The target is a bacterial HD domain protein, with the sequence: MDINSAMIKKAINLAFSAHEGQTDKGDMAYIMHPFYIASKLNDEDEIITALLHDTLEDSDLTKKDLINAGFNTNIVEAVDTLTRNNEDYFYYISRIKKNNLARKIKILDLKHNMDLSRLDKITSEDIKRYEKYKKAIEILTDNKE

The starting design is a 79-residue minibinder, with the sequence: DEDDELDEEFDDIIDNDKSDDAPSRAFKALERLYNRFQRDLRRDKRNGRDGRSRKAYLPRKVWRVIRKFKRWFFRRDEQ

Predicted starting complex, target first:
């Protein structure tokens, strides 16, 4: 991964800004979540999408802000697709499945979020969320036409 | 030991490595450090070891490493 790319540097800077001071449920810096996903990737569009995938949900950034920052349409549409609105969860997953870039990022996102070892205590709600994510991965990896 | 080796790898890249691929190697080293910190935090909680200093140490060490990476990464554009 060449993180010296001007667009990757911009995405890293936006991710730092969007997640400033945020922590995950394990009290670790939230910024490491998009960094972890990006570290699994080699393609520039995929890396940028991973870095930005939660920014529209977790910050004041908008789709227009990403367009104005100069990110290409593949990236902007994938990040938008990854952003859940007021919709049924599995409908949201089905929308993601239709966008190859968003689909790839979401699979990695789900795998990272399913890592229960990151939590101090595992609750019944955590187990329910794990099972939901497992089902989502099955839908996303299903090659059914 | 192994934890010390990971810390030294990250710091050596940040402090001394001027190669064009140093940013990519620093990022991979950061990932390995983060994964180690997560494992250490999980092990400490499971063992019931509640040393207040150790619990506070791991999160602060993670934040220190992240800030060091951020400062170093963006400072390279100034040169």

The site combines the target's N-terminus, helical residues such as Ile12, Phe16, Met32 and Phe35, the loop around Gly26 and Met28, and the stretch from His112 to Asp120. All structures and effects on binding described here are computational predictions, not experimental measurements. Each step makes substitutions in the best binder so far, called the template, and is compared with it. The first template is the starting design, which has no reliably modelled position on the target.

The first step, Phe27Tyr + Tyr34Trp, is disfavored by the calculation. Both substitutions enlarge aromatic side chains in the binder's second helix. Neither design docks convincingly, so no contact explains the difference, and the starting design remains the template.

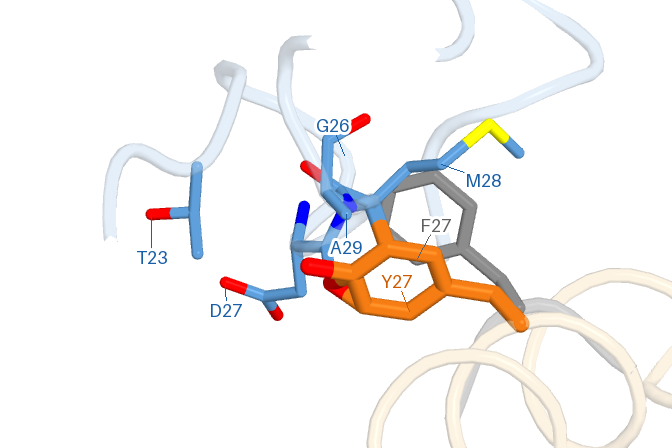
Binder Phe27Tyr is shown with target Thr23 and Gly26 to Ala29, with the old side chain gray, the new one orange and target residues blue. Each close-up shows one of several predicted models, with close polar atoms joined by dashes; some don't hold up in repeat predictions, and the text doesn't count them.

With Arg42Lys + Lys70Arg, predicted affinity increases, and a defined complex emerges. Lys42, in the second helix, rests against target Ser117. Arg70, in the third, lies on target Phe16 and forms a salt bridge with Glu20. Arginine's long, flat-ended side chain plausibly suits an aromatic ring beside an acid, although either substitution could be responsible. Both enter the template.

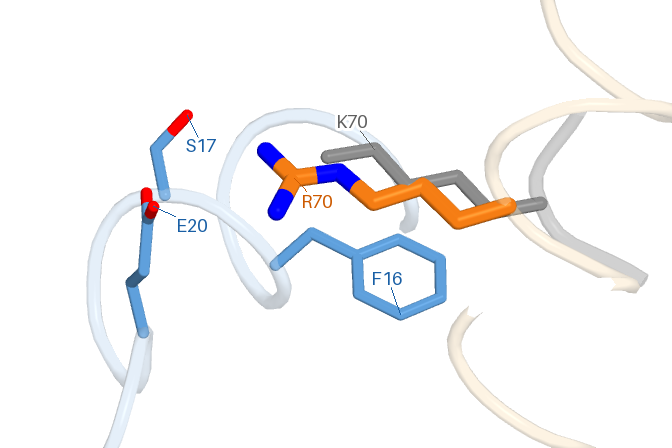
Binder Lys70Arg is shown with target Phe16, Ser17 and Glu20.

The calculation strongly disfavors Glu31Arg + Phe73Pro. In the template, Glu31 sits against target Ser39, and Phe73 covers target Ile3, Lys9 and Ile12; the variant has no dependable binding mode. Proline removes a broad nonpolar surface and probably distorts the third helix, but the charge reversal at 31 may also contribute.

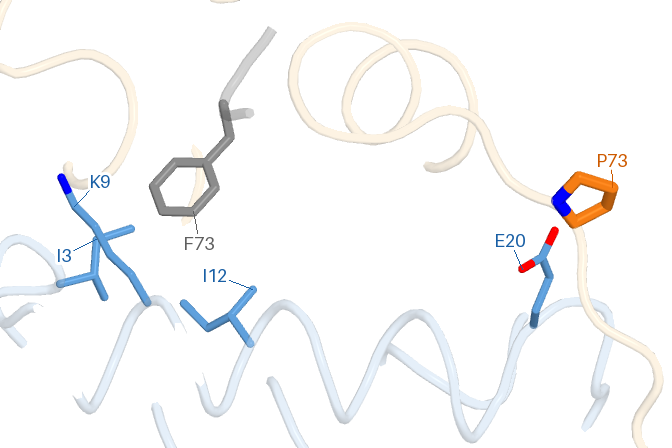
Binder Phe73Pro is shown with target Ile3, Lys9, Ile12 and Glu20.

Gly51Arg + Phe74Gln raises predicted affinity and is carried forward. The contacts do not explain why. Binder position 51, in a loop, makes no consistent contact before or after. Phe74 packs against target Ile12, Asn13 and Phe16, whereas Gln74 only grazes Asn13, and binder Ile66 also loses touch with target Phe16.

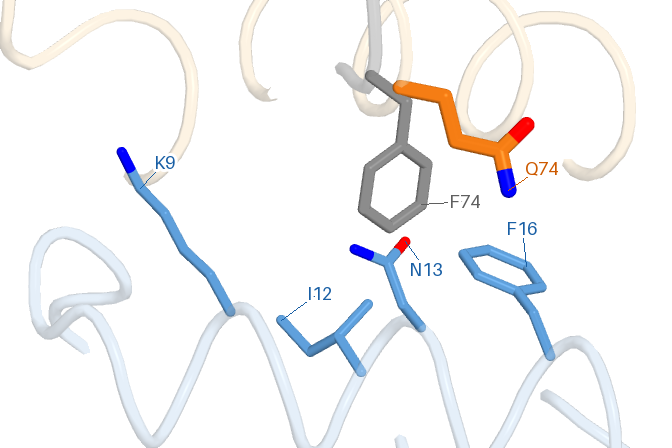
Binder Phe74Gln is shown with target Lys9, Ile12, Asn13 and Phe16.

Predicted affinity falls sharply with Lys45Ala + Arg70Tyr, and the binder's placement becomes uncertain. Lys45, in the second helix, hydrogen-bonds to the backbone of target Ser117 and Leu119, which alanine's methyl group cannot do. Tyrosine, being uncharged, cannot reproduce the salt bridge from Arg70 to target Glu20. Either loss could account for the result.

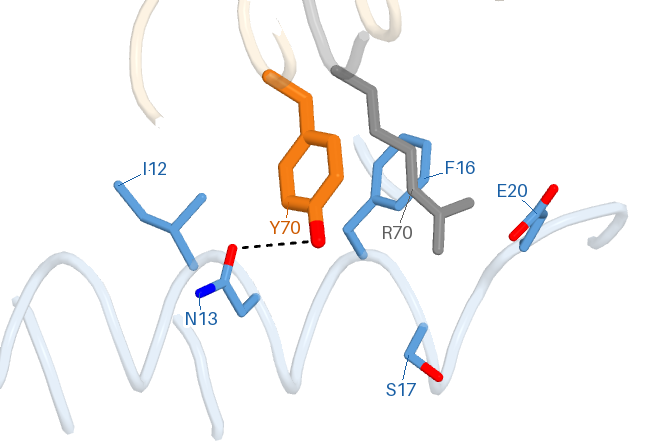
Binder Arg70Tyr is shown with target Ile12, Asn13, Phe16, Ser17 and Glu20.

Ser24Thr + Pro59Val is strongly favored by the calculation and becomes the template. Thr24, in the second helix, keeps serine's hydrogen bond to the backbone of target Ile3, and packs against Asp2 where serine hydrogen-bonds to it. Val59 retains proline's contact with target Met28 but not with Asp27.

Elsewhere, binder Lys55 gains contacts with target Gly26 and the Arg118 backbone, and binder Val62 meets target Met32. Binder Lys45 releases target Leu119, and binder Trp63 leaves target Gly21 and Gln22. Replacing proline restores a backbone NH and may let the third helix settle better, though the effect of Thr24 cannot be separated from this.

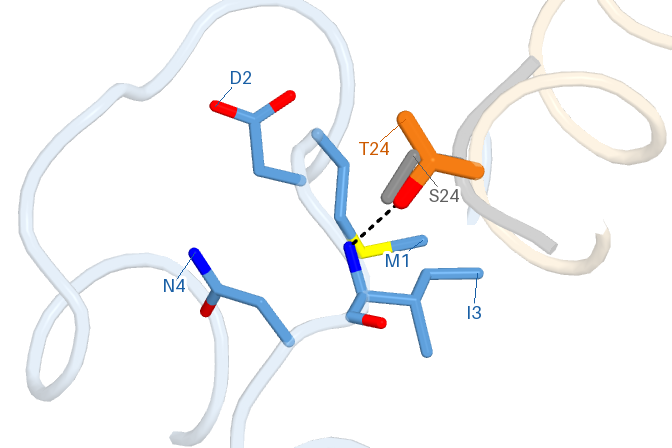
Binder Ser24Thr is shown with target Met1, Asp2, Ile3 and Asn4.

For Lys28Ile + Tyr34Lys, the calculation gives a large decrease in affinity and no trustworthy complex. In the template, Lys28 forms a salt bridge with target Asp2, while Tyr34 packs against target Met28, Met32 and Tyr36 and hydrogen-bonds to His112. Isoleucine lacks the charge for the first role, and lysine is probably a poor replacement for a ring held among methionines.

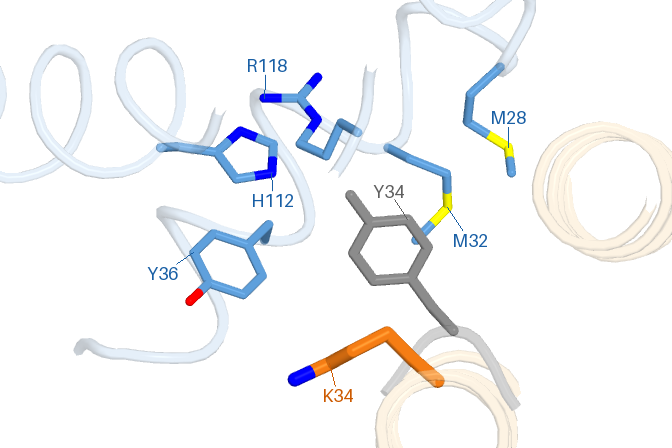
Binder Tyr34Lys is shown with target Met28, Met32, Tyr36, His112 and Arg118.

Phe27Arg + Ile66Met is heavily disfavored, and the model no longer settles on an interface. Phe27 lies among target Met1, Ile3, Phe35 and Ser39, and Ile66, in the third helix, contacts target Ile31 and Met32. Placing a charge in the largely nonpolar surroundings of position 27 is the likelier cost, although flexible methionine may also fit less well than branched isoleucine.

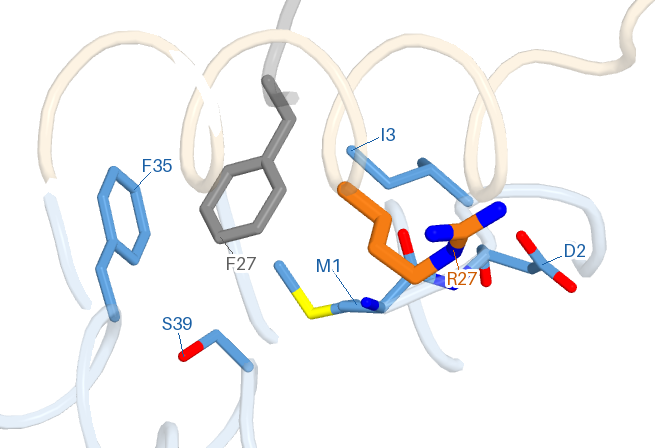
Binder Phe27Arg is shown with target Met1, Asp2, Ile3, Phe35 and Ser39.

Lys28Ile + Val59Phe greatly lowers predicted affinity. Ile28 gives up the salt bridge to target Asp2 and only brushes Met1. Phe59 meets target Ala29 in place of Met28, and binder Lys55 loses its hold on target Gly26 and Arg118. The ring may be too large to sit close to this loop, but Lys28Ile is now common to two disfavored variants and may share the cost.

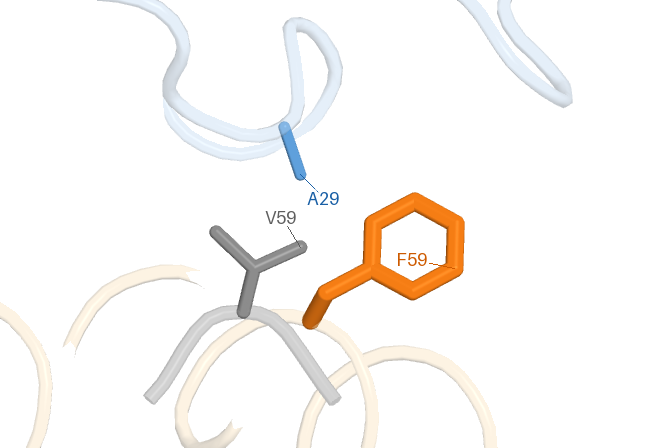
Binder Val59Phe is shown with target Ala29.

A steep drop in predicted affinity follows Thr24Tyr + Arg70Tyr. Tyr24 packs against target Met1 and Ile3 but lacks threonine's backbone hydrogen bond, and Tyr70 keeps target Phe16 without the salt bridge to Glu20. Binder Val59 and Val62 also lose their respective contacts with target Met28 and Met32. Aromatic packing appears not to compensate for the two polar interactions.

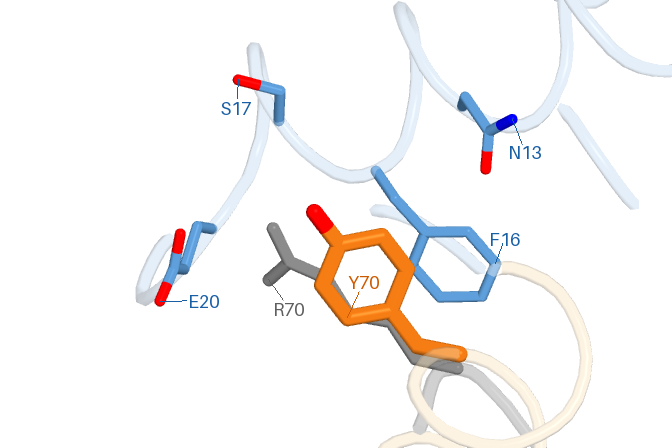
Binder Arg70Tyr is shown with target Asn13, Phe16, Ser17 and Glu20.

The pair Leu30Phe + Ile66Val is strongly disfavored by the calculation. Phe30, in the second helix, touches target Met32 and Phe35 just as leucine does. The shorter Val66 keeps target Ile31 but exchanges Met32 for Phe16, and binder Lys55 slips off target Gly26. Since both substitutions remain nonpolar, the result suggests that side-chain size and shape matter around target Met32.

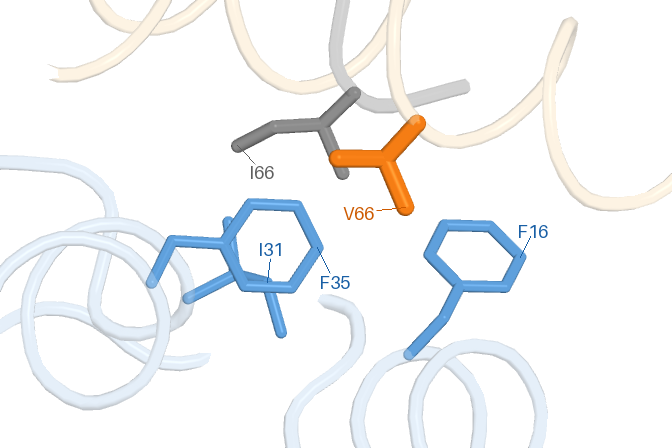
Binder Ile66Val is shown with target Phe16, Ile31 and Phe35.

With Val59Met + Arg70Trp, predicted affinity decreases substantially. Met59 contacts target Asp27 instead of Met28. Trp70 spreads over target Phe16, Ser17 and Glu20 and hydrogen-bonds to Asn13, while binder Arg67 takes over the salt bridge to Glu20. Binder Lys55 and Trp63 gain contacts too, but on the second helix Leu30, Glu31 and Tyr34 lose target Phe35, Ser39 and Tyr36, respectively. The bulkier residues may engage one helix at the other's expense.

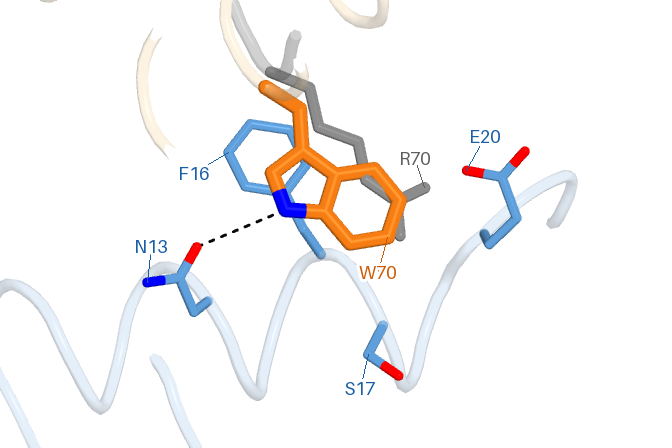
Binder Arg70Trp is shown with target Asn13, Phe16, Ser17 and Glu20.

Asn35Phe + Arg70Lys brings a large loss of predicted affinity and leaves the docking unresolved. Asn35, in the second helix, scarcely reaches target Tyr36, and a phenyl ring might crowd that edge. Lysine preserves the charge at 70 but lacks the guanidinium group with which to engage target Phe16 and Glu20. The result agrees with the earlier gain from Arg42Lys + Lys70Arg, though neither step isolates position 70.

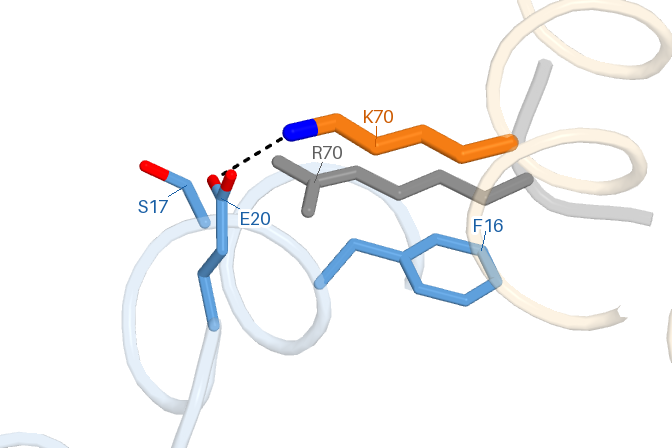
Binder Arg70Lys is shown with target Phe16, Ser17 and Glu20.

The calculation favors Glu31Ile + Lys55Arg, and both substitutions join the template. Binder Ile31 gives up glutamate's hydrogen bond to target Ser39 but still packs against it and now reaches Phe35, a suitable partner for a nonpolar side chain. Arg55, in the third helix, keeps lysine's hydrogen bonds to the backbone of target Gly26 and Arg118 and its packing with Gly26 and Asp120. It adds Leu119 but loses the salt bridge to Asp120. Binder Val59 also gains target Asp27. Improved packing is a plausible source of the gain.

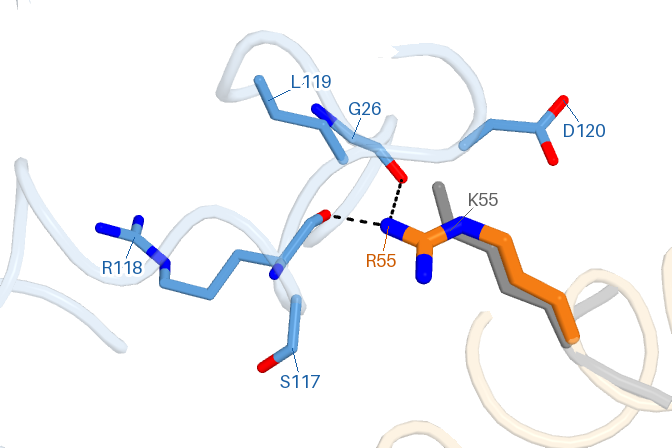
Binder Lys55Arg is shown with target Gly26 and Ser117 to Asp120.

Leu30Phe + Gln74Leu decreases predicted affinity by a wide margin. Phe30 keeps target Met32 but loses leucine's contact with Phe35, while Leu74, like glutamine, makes only marginal contact with target Asn13. Both variants containing Phe30 are strongly disfavored, which suggests, without proving, that leucine fits this space better.

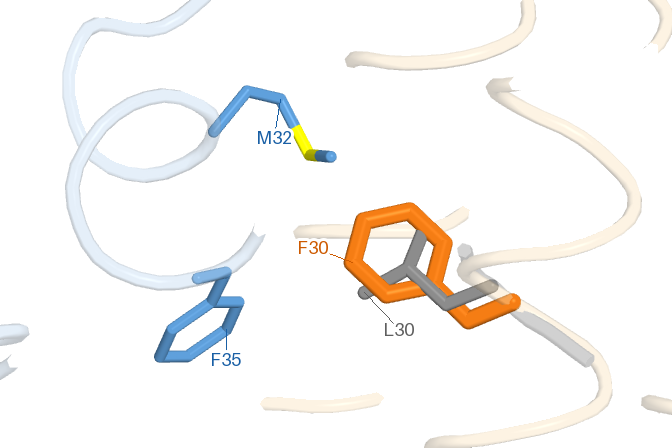
Binder Leu30Phe is shown with target Met32 and Phe35.

Leu41Tyr + Phe69Tyr is also strongly disfavored by the calculation. Leu41, in the second helix, hardly touches target Ser117, whereas Tyr41 hydrogen-bonds to Asp120. Phe69, in the third, packs against target Phe16 and Phe35, but Tyr69 makes no stable contact, perhaps because its hydroxyl is poorly accommodated there. New contacts elsewhere include a salt bridge from binder Arg51 to target Asp120, yet binder Asp20, Thr24 and Arg55 lose their hydrogen bonds to target Asn4, Ile3 and Arg118, respectively.

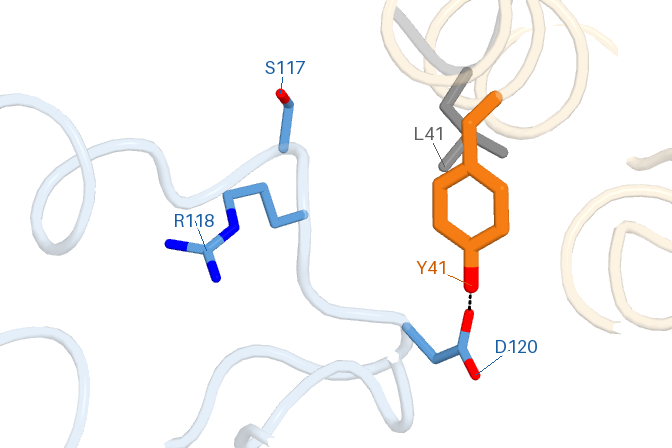
Binder Leu41Tyr is shown with target Ser117, Arg118 and Asp120.

Gln38His + Arg55Ser leaves predicted affinity essentially unchanged, and the template is retained. Gln38, in the second helix, only skims target Asp115, Ser117 and Arg118, while His38 packs against Arg118. Ser55 keeps none of arginine's contacts. Either His38 offsets that loss, or the interactions at 55 contribute less than they appear to.

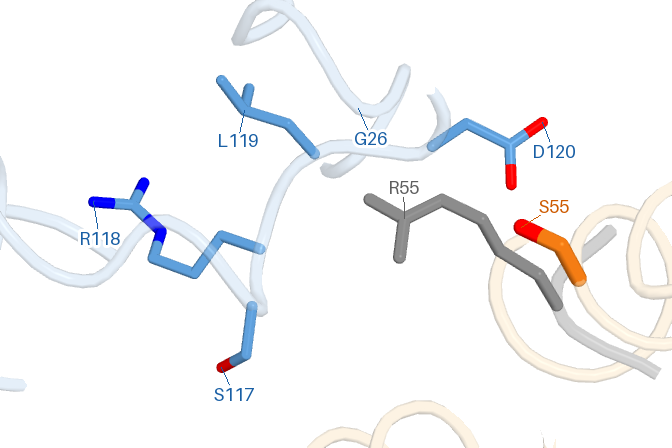
Binder Arg55Ser is shown with target Gly26 and Ser117 to Asp120.

The best design overall therefore carries Ser24Thr + Glu31Ile + Arg42Lys + Gly51Arg + Lys55Arg + Pro59Val + Lys70Arg + Phe74Gln. Its interface is modelled with confidence, and its predicted affinity is far higher than that of the starting design. Its sequence is: DEDDELDEEFDDIIDNDKSDDAPTRAFKALIRLYNRFQRDLKRDKRNGRDRRSRRAYLVRKVWRVIRKFRRWFQRRDEQ

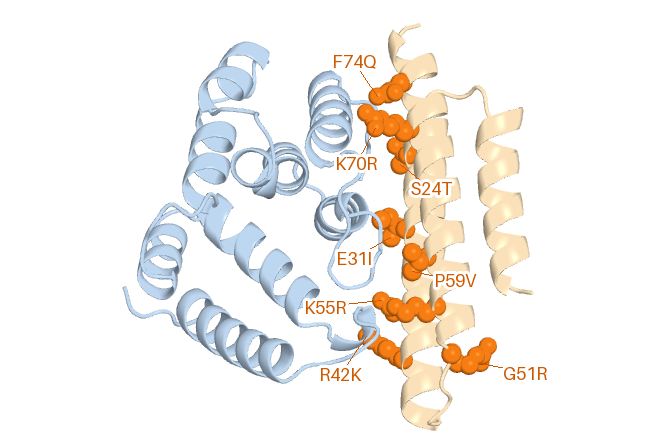
The final complex is shown with the target pale blue, the binder pale orange and the side chains that differ from the start as orange spheres.

The predictions favor a binder that lays two helices across the target's nonpolar patch. On the second helix, Phe27, Leu30 and Ile31 converge on target Phe35, while Tyr34 supplies a ring for target Met28, Met32 and Tyr36 and a hydrogen bond to His112. On the third, compact Val59 and Val62 join Trp63 around target Met28. Branched Ile66 meets target Phe16, Ile31 and Met32, and the phenyl rings of Phe69 and Phe73 cover target Phe16 and Ile12, respectively.

Around this core, the favored designs have a small hydroxyl-bearing residue at binder position 24 for the target Ile3 backbone, lysine at 28 near target Asp2, lysine at 42 for target Asp115 and Ser117, and arginine at 70 for target Phe16 and Glu20. Position 55 appears more tolerant, and extensive packing at 74 seems unnecessary.

With the reservation that every substitution is tested in a pair, the calculations argue against charge at binder positions 27, 31 and 34, proline at 59 or 73, added bulk at 24, 30 or 59, a hydroxyl at 69, and replacing Lys28, Ile66 or Arg70. New contacts at the rim are not favored when they come at the cost of packing in the core.